# Substitutions in a nanobody against a DUF86 domain-containing protein

The target is a DUF86 domain-containing protein from Cyanophyceae.

Target sequence: MNQHAEEIYKGLVKSGAIGSLKRDILLEAAVDVDYIVHIYSRIKTFSFEATSHTVDLTFQVVKDLCTKGLCNYAMWGDGPDSIERLQIADSQLYREISDYESLIFNRFLVTTELGDQWVLRYQTMIKEL

Starting nanobody, numbered sequentially along the chain: EVQLVESGGGTVQPGGSLRLSCEVSGTIFNIFRRGWDRQAPGKQRELVATIRGRDNIKYADSVKGRFAISRDKDKNTVYLEMNNLKPEDTAVYYCDVFYRKLGSDGYRRSWGQGTQVTVSS

Here is the predicted structure of the unmutated complex.
């Protein structure tokens, strides 16, 4: 991620926008798959500056969720009921996000067991408010 | 525990229309696929329509252009609109889901008890 995109990302973290986005991604990925195109589109609307760096910002968010063990990057498998969890290099992940239109609705995040527990804890907290 | 309840079946004349509904309830995570199967007497169960995630919709060739699957996220309900019904559409229609239960390693598929659709003159 270039230096200007990193500065934008840090600003979005400080404002709480990245934290809110990650929460929303986890909530969606736990109930449905969360398509990369939808995450990309959400980030694209954050600000005028974010629009110019949407690929870098999307990559960082996806990378962070996956390396923390909260989500898997995945695609539809060969059968109608199958999902394939992908373990790919950062350079390939960045390339696939850059070319998301060719992979539309076939690349997404799903939660892990750790991500599921995060969502359950969050939902329990909200119900008790 | 997933619970699926189908409704909207009945008897209709050829060319008629029906709308099936399926309410999905319980503690469910990662619903990857929602769908409708059917089974006519003496025949194998066949896939009618599926929606994977939000937007990936597929139909059996025999119903394409006549049936429409949809969902209501807020009510967690799956629909099948059936138009221009034919006698060969007569079957028990089952709602199904493919999902992962919270705290489980495995994926599961569950069906409802089915709703009868009869197309006869």
């Amino acid at each position: 991620m270039n230096q200007h995109a990193e500065e934008i990302y840090k600003g979005l973290v400080k404002s709480g926008a990245i934290g809110s986005l990650k929460r929303d991604i986890l909530l969606e990925a736990a109930v449905d798959v969360d398509y990369i195109v939808h995450i990309y589109s959400r980030i694209k609307t954050f600000s005028f500056e974010a629009t110019s760096h949407t690929v870098d910002l999307t990559f960082q968010v996806v990378k962070d969720l996956c390396t923390k063990g909260l989500c898997n990057y995945a695609m539809w498998g060969d059968g109608p009921d199958s999902i394939e969890r992908l373990q790919i290099a950062d350079s390939q992940l960045y390339r696939e996000i850059s070319d998301y239109e060719s992979l539309i609705f076939n690349r997404f995040l799903v939660t892990t067991e750790l991500g599921d527990q995060w969502v359950l804890r969050y939902q329990t907290m909200i119900k008790e408010l | 525990e997933v619970q699926l309840v189908e409704s909207g079946g009945g008897t209709v004349q050829p060319g008629g229309s029906l709308r099936l509904s399926c309410e999905v309830s319980g503690t469910i995570f990662n619903i990857f696929r929602r769908g409708w199967d059917r089974q006519a007497p003496g025949k194998q169960r066949e896939l009618v329509a599926t929606i994977r995630g939000r937007d990936n919709i597929k139909y059996a060739d025999s119903v394409k252009g006549r049936f429409a699957i949809s969902r209501d996220k807020d009510k967690n309900t799956v629909y099948l609109e059936m138009n221009n019904l034919k006698p060969e559409d007569t079957a028990v229609y089952y709602c199904d889901v493919f999902y992962r239960k919270l705290g489980s390693d495995g994926y599961r598929r569950s069906w409802g008890q089915g709703t009868q659709v009869t197309v006869s003159s």

All structures and outcomes here are computed predictions, and real binding may differ.

## Trial 1. R52Y and L102I

In the starting design, the first reference, Arg52 of CDR2 lies against target Trp76 and hydrogen-bonds through its backbone to target Tyr35. Leu102 of CDR3 rests on target Asp116 and Leu120. For R52Y with L102I, the predicted outcome is a loss of affinity. The variant has no reliable placement on the target, and neither substitution can be blamed alone.

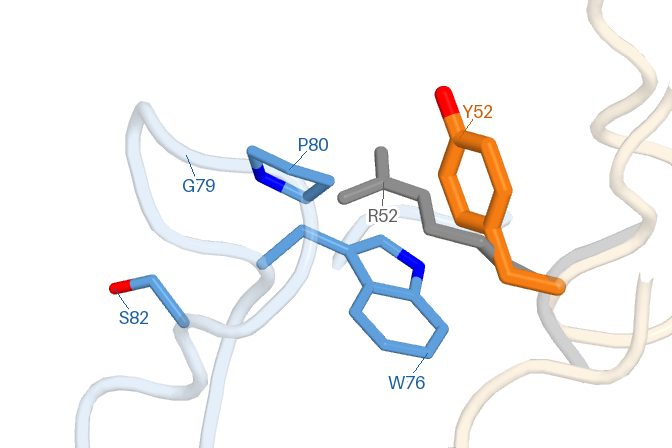
R52Y near target Trp76, Gly79, Pro80 and Ser82, with the old side chain gray, the new one orange and target residues blue. Throughout, dashed lines are the polar contacts of just the one model drawn; the text counts only contacts that most of the models share.

## Trial 2. F29S and L102V

Phe29 of CDR1 only grazes target Ala30, while binder Leu102 meets target Asp116 and Leu120. Following F29S and L102V, the target is expected to be bound less well than by the reference. Both side chains shrink, which may cost packing, but the modelled complex is too uncertain to show this.

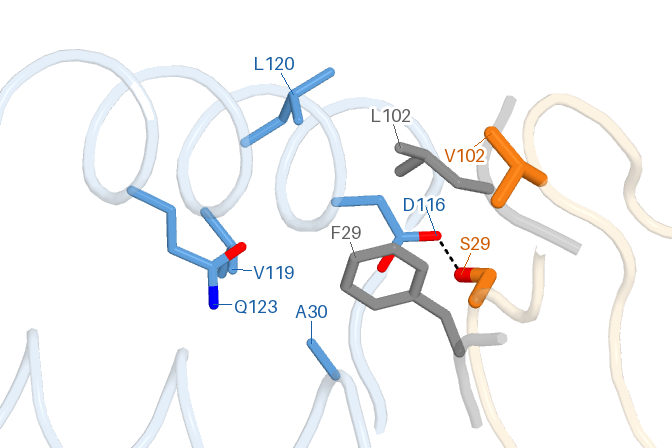
F29S and L102V with target Ala30, Asp116, Val119, Leu120 and Gln123.

## Trial 3. Y99W

Y99W enlarges a CDR3 aromatic residue that has no lasting contact with the target. This binder is predicted to bind about as strongly as the reference. Trp99 also stays unengaged, which probably explains the indifference, although binder Asn56 gains a hydrogen bond to the backbone of target Phe105. Tyr99 is retained.

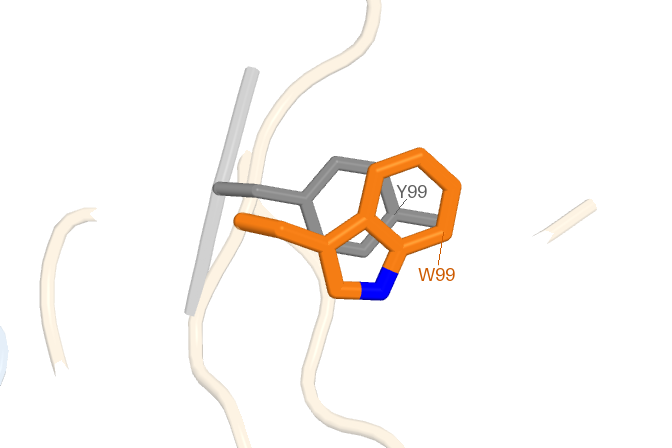
Y99W, with no target residue near enough to draw.

## Trial 4. R52P and G53P

Binder Arg52 engages target Tyr35 and Trp76, and its neighbor Gly53 brushes target Asp32, Val33, Tyr35 and Trp76. With R52P and G53P, the modelled association seems to deteriorate. No dependable binding geometry emerges. Proline restricts the backbone and lacks an amide hydrogen, so two in succession may distort CDR2.

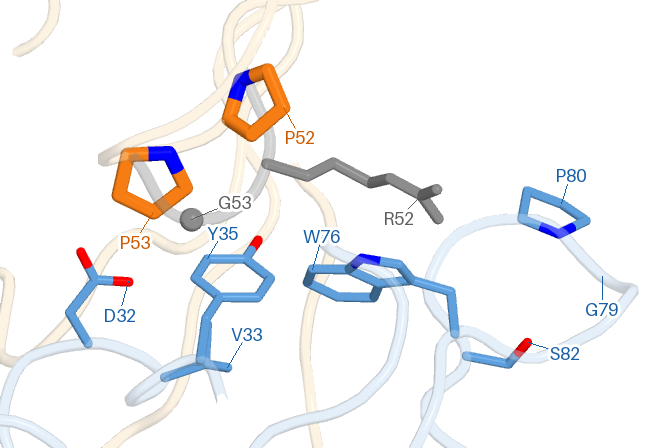
R52P and G53P with target Asp32, Val33, Tyr35, Trp76, Gly79, Pro80 and Ser82.

## Trial 5. F29L and N30S

In CDR1, Phe29 lightly touches target Ala30, and Asn30 hydrogen-bonds to the target backbone at Ala29 and Ala30. Relative to the reference, F29L with N30S is predicted to favor complex formation.

Leu29 grazes target Ala30 and Val31, Ser30 keeps a bond to the backbone of target Ala30, and binder Asn56 bonds to that of target Phe105. Smaller side chains may settle more easily here, though their separate contributions are unknown. This variant becomes the reference.

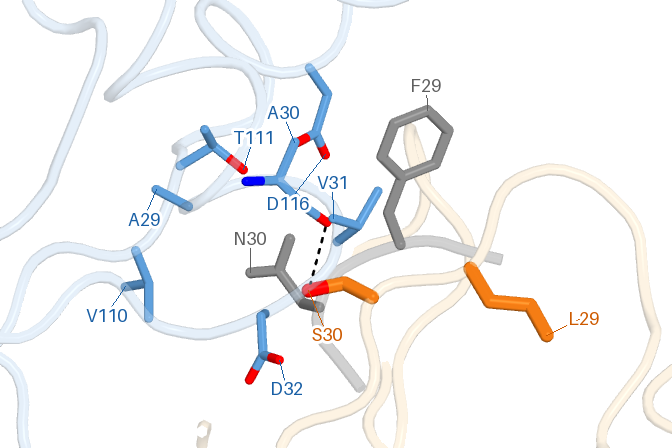
F29L and N30S with target Ala29, Ala30, Val31, Asp32, Val110, Thr111 and Asp116.

## Trial 6. Y107T

Tyr107 of CDR3 hydrogen-bonds to target Arg85. Y107T is expected to leave the binder holding the target less tightly. Thr107 lies against target Asp81 instead. Binder Arg33 trades its salt bridge with that aspartate for a bond to the backbone of target Pro80, and binder Phe32 shifts from target Val33 and Val110 toward Asp81. The shorter side chain appears to unsettle contacts beyond its own loop.

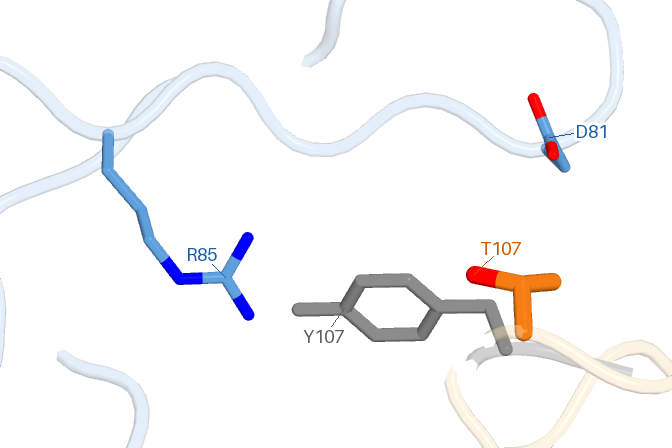
Y107T with target Asp81 and Arg85.

## Trial 7. R52Y

R52Y, now alone, replaces the binder arginine that contacts target Tyr35 and Trp76. The predicted outcome is a loss of affinity. The nanobody cannot be placed with confidence, and this time the tyrosine alone is responsible. A rigid ring may fit poorly where a flexible chain lay along Trp76.

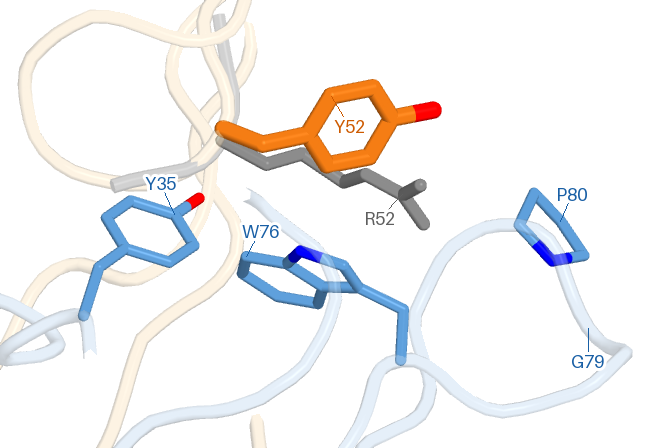
R52Y with target Tyr35, Trp76, Gly79 and Pro80.

## Trial 8. L102Q and Y107V

In CDR3, Leu102 covers target Ala30, Asp116 and Leu120, and Tyr107 bonds to target Arg85. Following L102Q and Y107V, the target is expected to be bound far less well than by the reference. The new contacts are unresolved. A polar amide on a partly nonpolar patch and the removal of the tyrosine could both contribute.

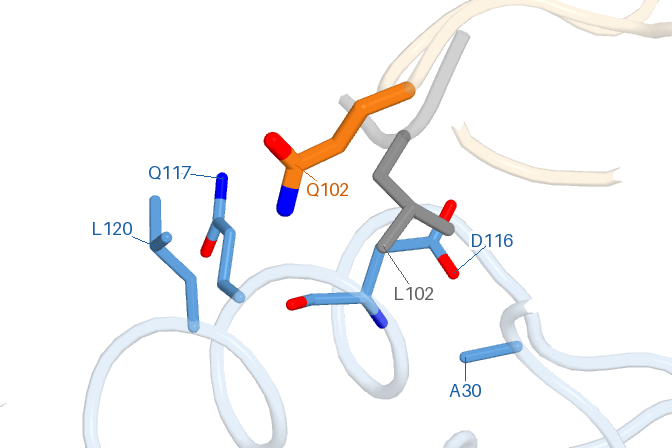
L102Q with target Ala30, Asp116, Gln117 and Leu120.

## Trial 9. D55N

Asp55 of CDR2 hydrogen-bonds to target His38 and leans on target Phe105, and D55N removes its charge with little change in shape. This binder is predicted to bind more weakly than the reference.

Asn55 still meets Phe105 but loses His38, suggesting that a carboxylate is the better acceptor for this histidine. Binder Asn56 exchanges its bond to Phe105 for contact with target Trp76, and binder Arg109 loses its salt bridge with target Asp81.

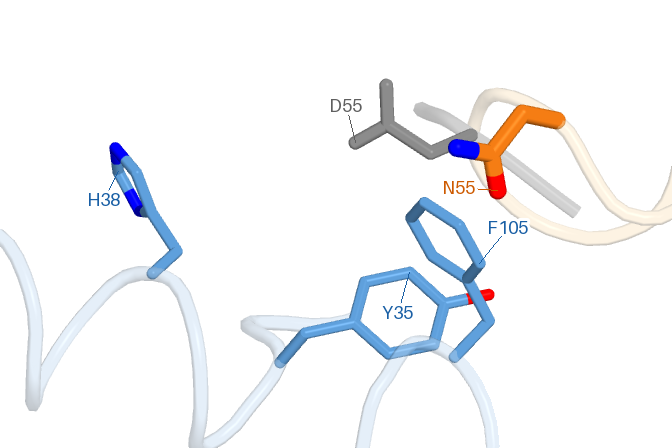
D55N with target Tyr35, His38 and Phe105.

## Trial 10. F32W and L102A

Phe32 of CDR1 sits among target Val33, Trp76, Ile83 and Val110, while binder Leu102 rests on target Ala30, Asp116 and Leu120. With F32W and L102A, the computed association deteriorates sharply. No trustworthy arrangement is found. Tryptophan may crowd one patch, alanine may leave the other uncovered, or both.

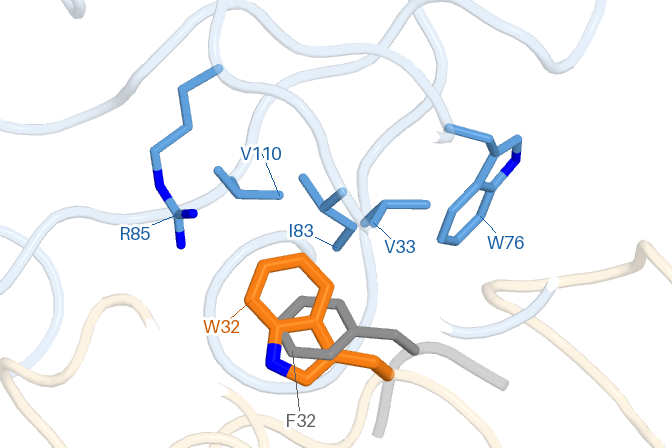
F32W with target Val33, Trp76, Ile83, Arg85 and Val110.

## Trial 11. D55L and N56W

Binder Asp55 contacts target His38 and Phe105, and binder Asn56 hydrogen-bonds to the Phe105 backbone. Relative to the reference, D55L with N56W is predicted to strongly disfavor complex formation. The binding mode is uncertain, but replacing two small polar residues with hydrophobic ones plausibly sacrifices hydrogen bonds and adds unwanted bulk.

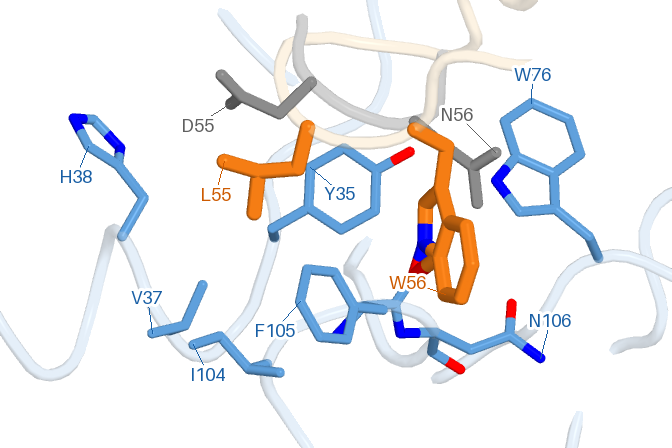
D55L and N56W with target Tyr35, Val37, His38, Trp76, Ile104, Phe105 and Asn106.

## Trial 12. F32P

Binder Phe32 occupies the hydrophobic patch of target Val33, Trp76, Ile83 and Val110. F32P is expected to leave the binder holding the target far more tightly.

Pro32 keeps these contacts except Val110. In CDR2, Arg52 gains a hydrogen bond to the backbone of target Pro80, Arg54 bonds to target His38, and Asn56 moves from target Phe105 to Tyr35. Binder Arg34 loses its salt bridge with target Asp32, and binder Tyr107 its bond to target Arg85. This exchange does not readily explain so large a gain; compact proline may hold CDR1 in a shape that suits the patch. The variant becomes the reference.

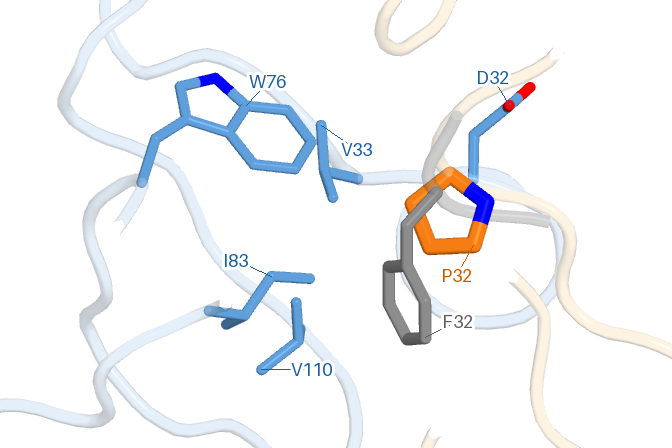
F32P with target Asp32, Val33, Trp76, Ile83 and Val110.

## Trial 13. F98Y

Phe98 of CDR3 lies across target Asp81, Ser82 and Ile83. For F98Y, the predicted outcome is essentially unchanged affinity. Tyr98 covers the same residues, and its hydroxyl apparently finds no useful partner. Binder Pro32 loses contact with target Trp76, and the reference stands.

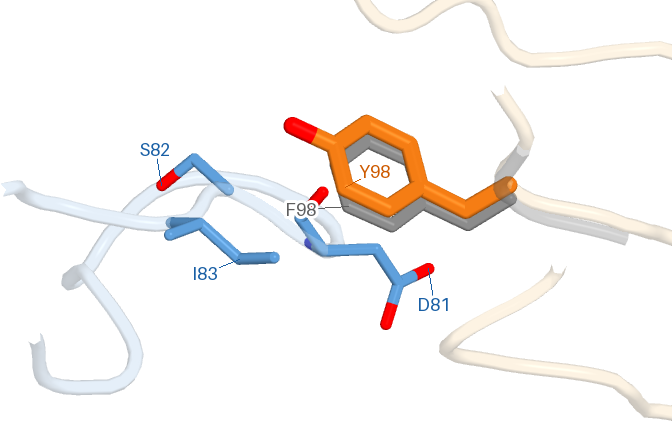
F98Y with target Asp81, Ser82 and Ile83.

## Trial 14. I28N

Ile28 of CDR1 makes only glancing contact with target Leu120. Following I28N, the target is expected to be bound better than by the reference.

Asn28 settles against Leu120. Binder Arg54 switches from target His38 to a salt bridge with target Glu28, binder Asn56 returns from target Tyr35 to the Phe105 backbone, and binder Arg52 releases target Pro80. Removing the branch next to the backbone may allow a closer fit. I28N is carried forward in the new reference.

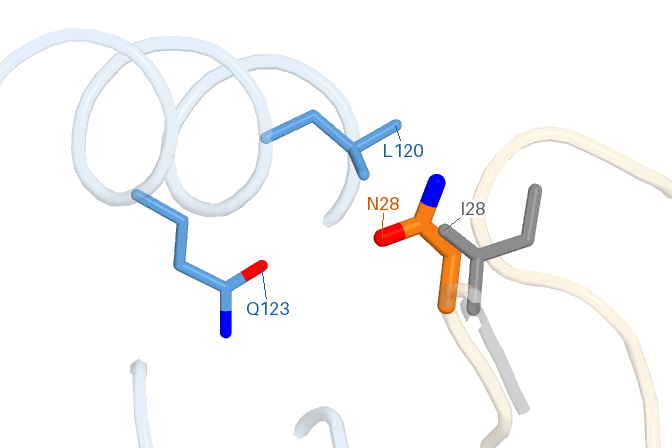
I28N with target Leu120 and Gln123.

## Trial 15. I31W and R100L

Ile31 of CDR1 pairs backbone to backbone with target Val31. Arg100 of CDR3 hydrogen-bonds to the side chain and backbone of target Thr111 and forms a salt bridge with target Asp116. With I31W and R100L, this binder is predicted to bind far more weakly than the reference. Its position is unresolved. Leucine cannot reproduce the arginine's polar bonds, though the bulk of tryptophan may also matter.

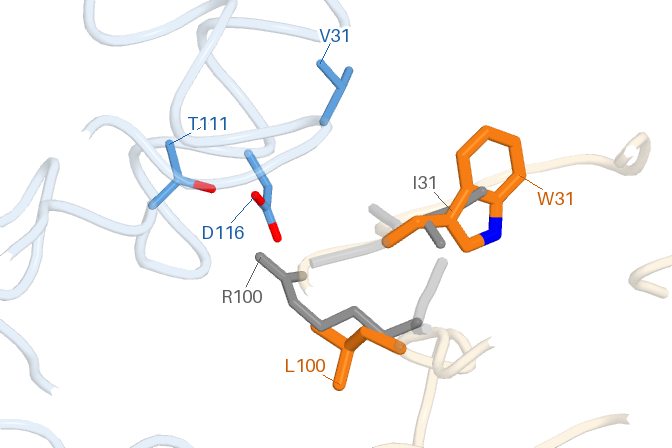
I31W and R100L, laid onto the earlier design's pose, with target Val31, Thr111 and Asp116.

## Trial 16. R52M and F98N

Binder Arg52 contacts target Tyr35 and Trp76, and binder Phe98 rests on target Asp81 and Ile83. With R52M and F98N, the modelled association seems to hold.

Met52 preserves both interactions, suggesting that a long, flexible chain matters more here than charge. Asn98 only skims target Pro80, Asp81 and Ser82. Binder Arg33 loses its salt bridge with target Asp81, and binder Arg100 its bond to the backbone of target Thr111. The substitutions could offset each other, and neither is kept.

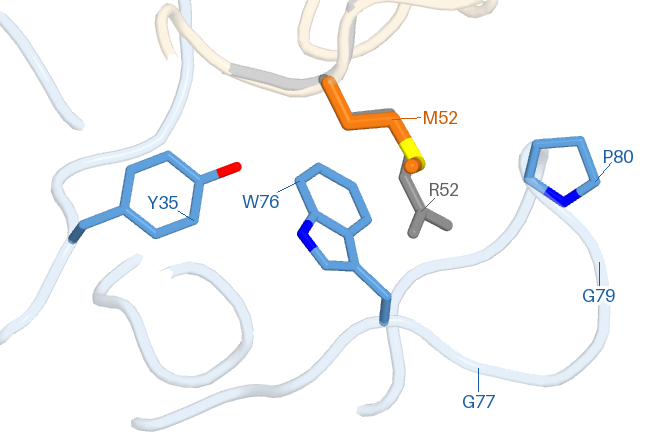
R52M with target Tyr35, Trp76, Gly77, Gly79 and Pro80.

## Trial 17. R52D

Binder Arg52 bonds through its backbone to target Tyr35 and lies along target Trp76. R52D is expected to leave the binder holding the target less tightly. Asp52 touches and hydrogen-bonds to Tyr35 but gives up Trp76. CDR1 contacts rearrange, and binder Asp55 loses target His38 and Phe105. Aspartate is probably too short and polar to cover the tryptophan ring.

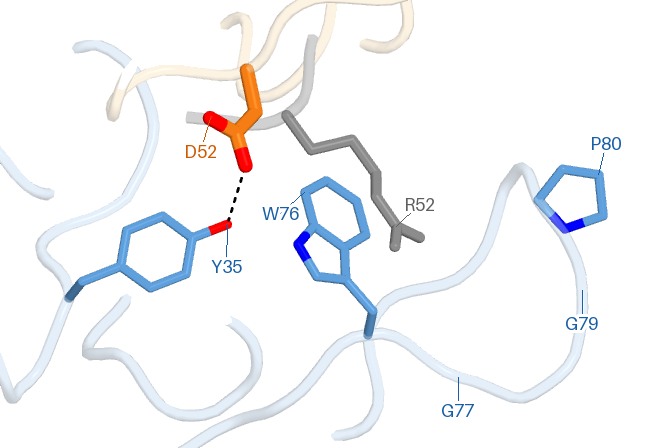
R52D with target Tyr35, Trp76, Gly77, Gly79 and Pro80.

## The resulting design and the target's preferences

The best design is the reference from trial 14, carrying I28N, F29L, N30S and F32P. It is predicted to bind far better than the starting nanobody, through a confidently modelled interface.

Final sequence: EVQLVESGGGTVQPGGSLRLSCEVSGTNLSIPRRGWDRQAPGKQRELVATIRGRDNIKYADSVKGRFAISRDKDKNTVYLEMNNLKPEDTAVYYCDVFYRKLGSDGYRRSWGQGTQVTVSS

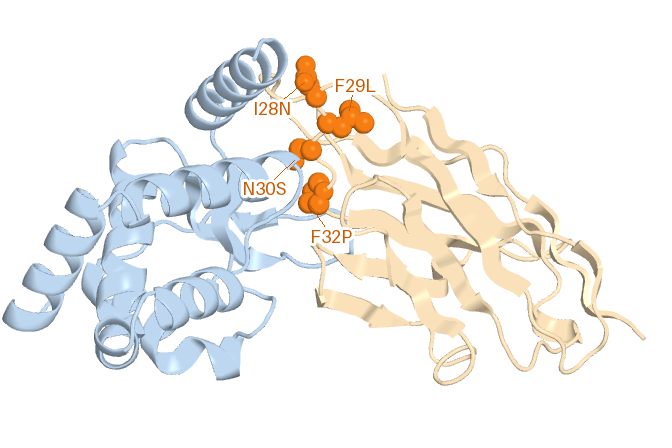
The final complex, with the target pale blue, the binder pale orange and side chains that differ from the start as orange spheres.

The predictions favor a compact CDR1. The clearest preference is for binder Pro32 against target Trp76 and Ile83, followed by Asn28 against target Leu120 and the Leu29 and Ser30 pair beside target Ala30 and Val31. In CDR2, they favor a long, flexible side chain at position 52 along target Trp76, and aspartate at 55 facing target His38.

The modelled interface also matches positive binder residues to the target's acids: Arg33 and Arg109 to Asp81, Arg34 and Arg71 to Asp32, Arg54 to Glu28 and Asp32, and Arg100 to Asp116. In CDR3, Tyr107 is preferred over threonine, while positions 98 and 99 tolerate the substitutions tried without benefit. Binder Ile31, Gly53, Asn56, Arg100 and Leu102 seem worth keeping, although each is altered only alongside another residue.

The predictions disfavor a ring or a short acid at binder position 52, removal of the carboxylate at 55, and shortening at 107. They also argue against added bulk at 31, 32 and 56, where every pair of substitutions that introduces tryptophan fares far worse.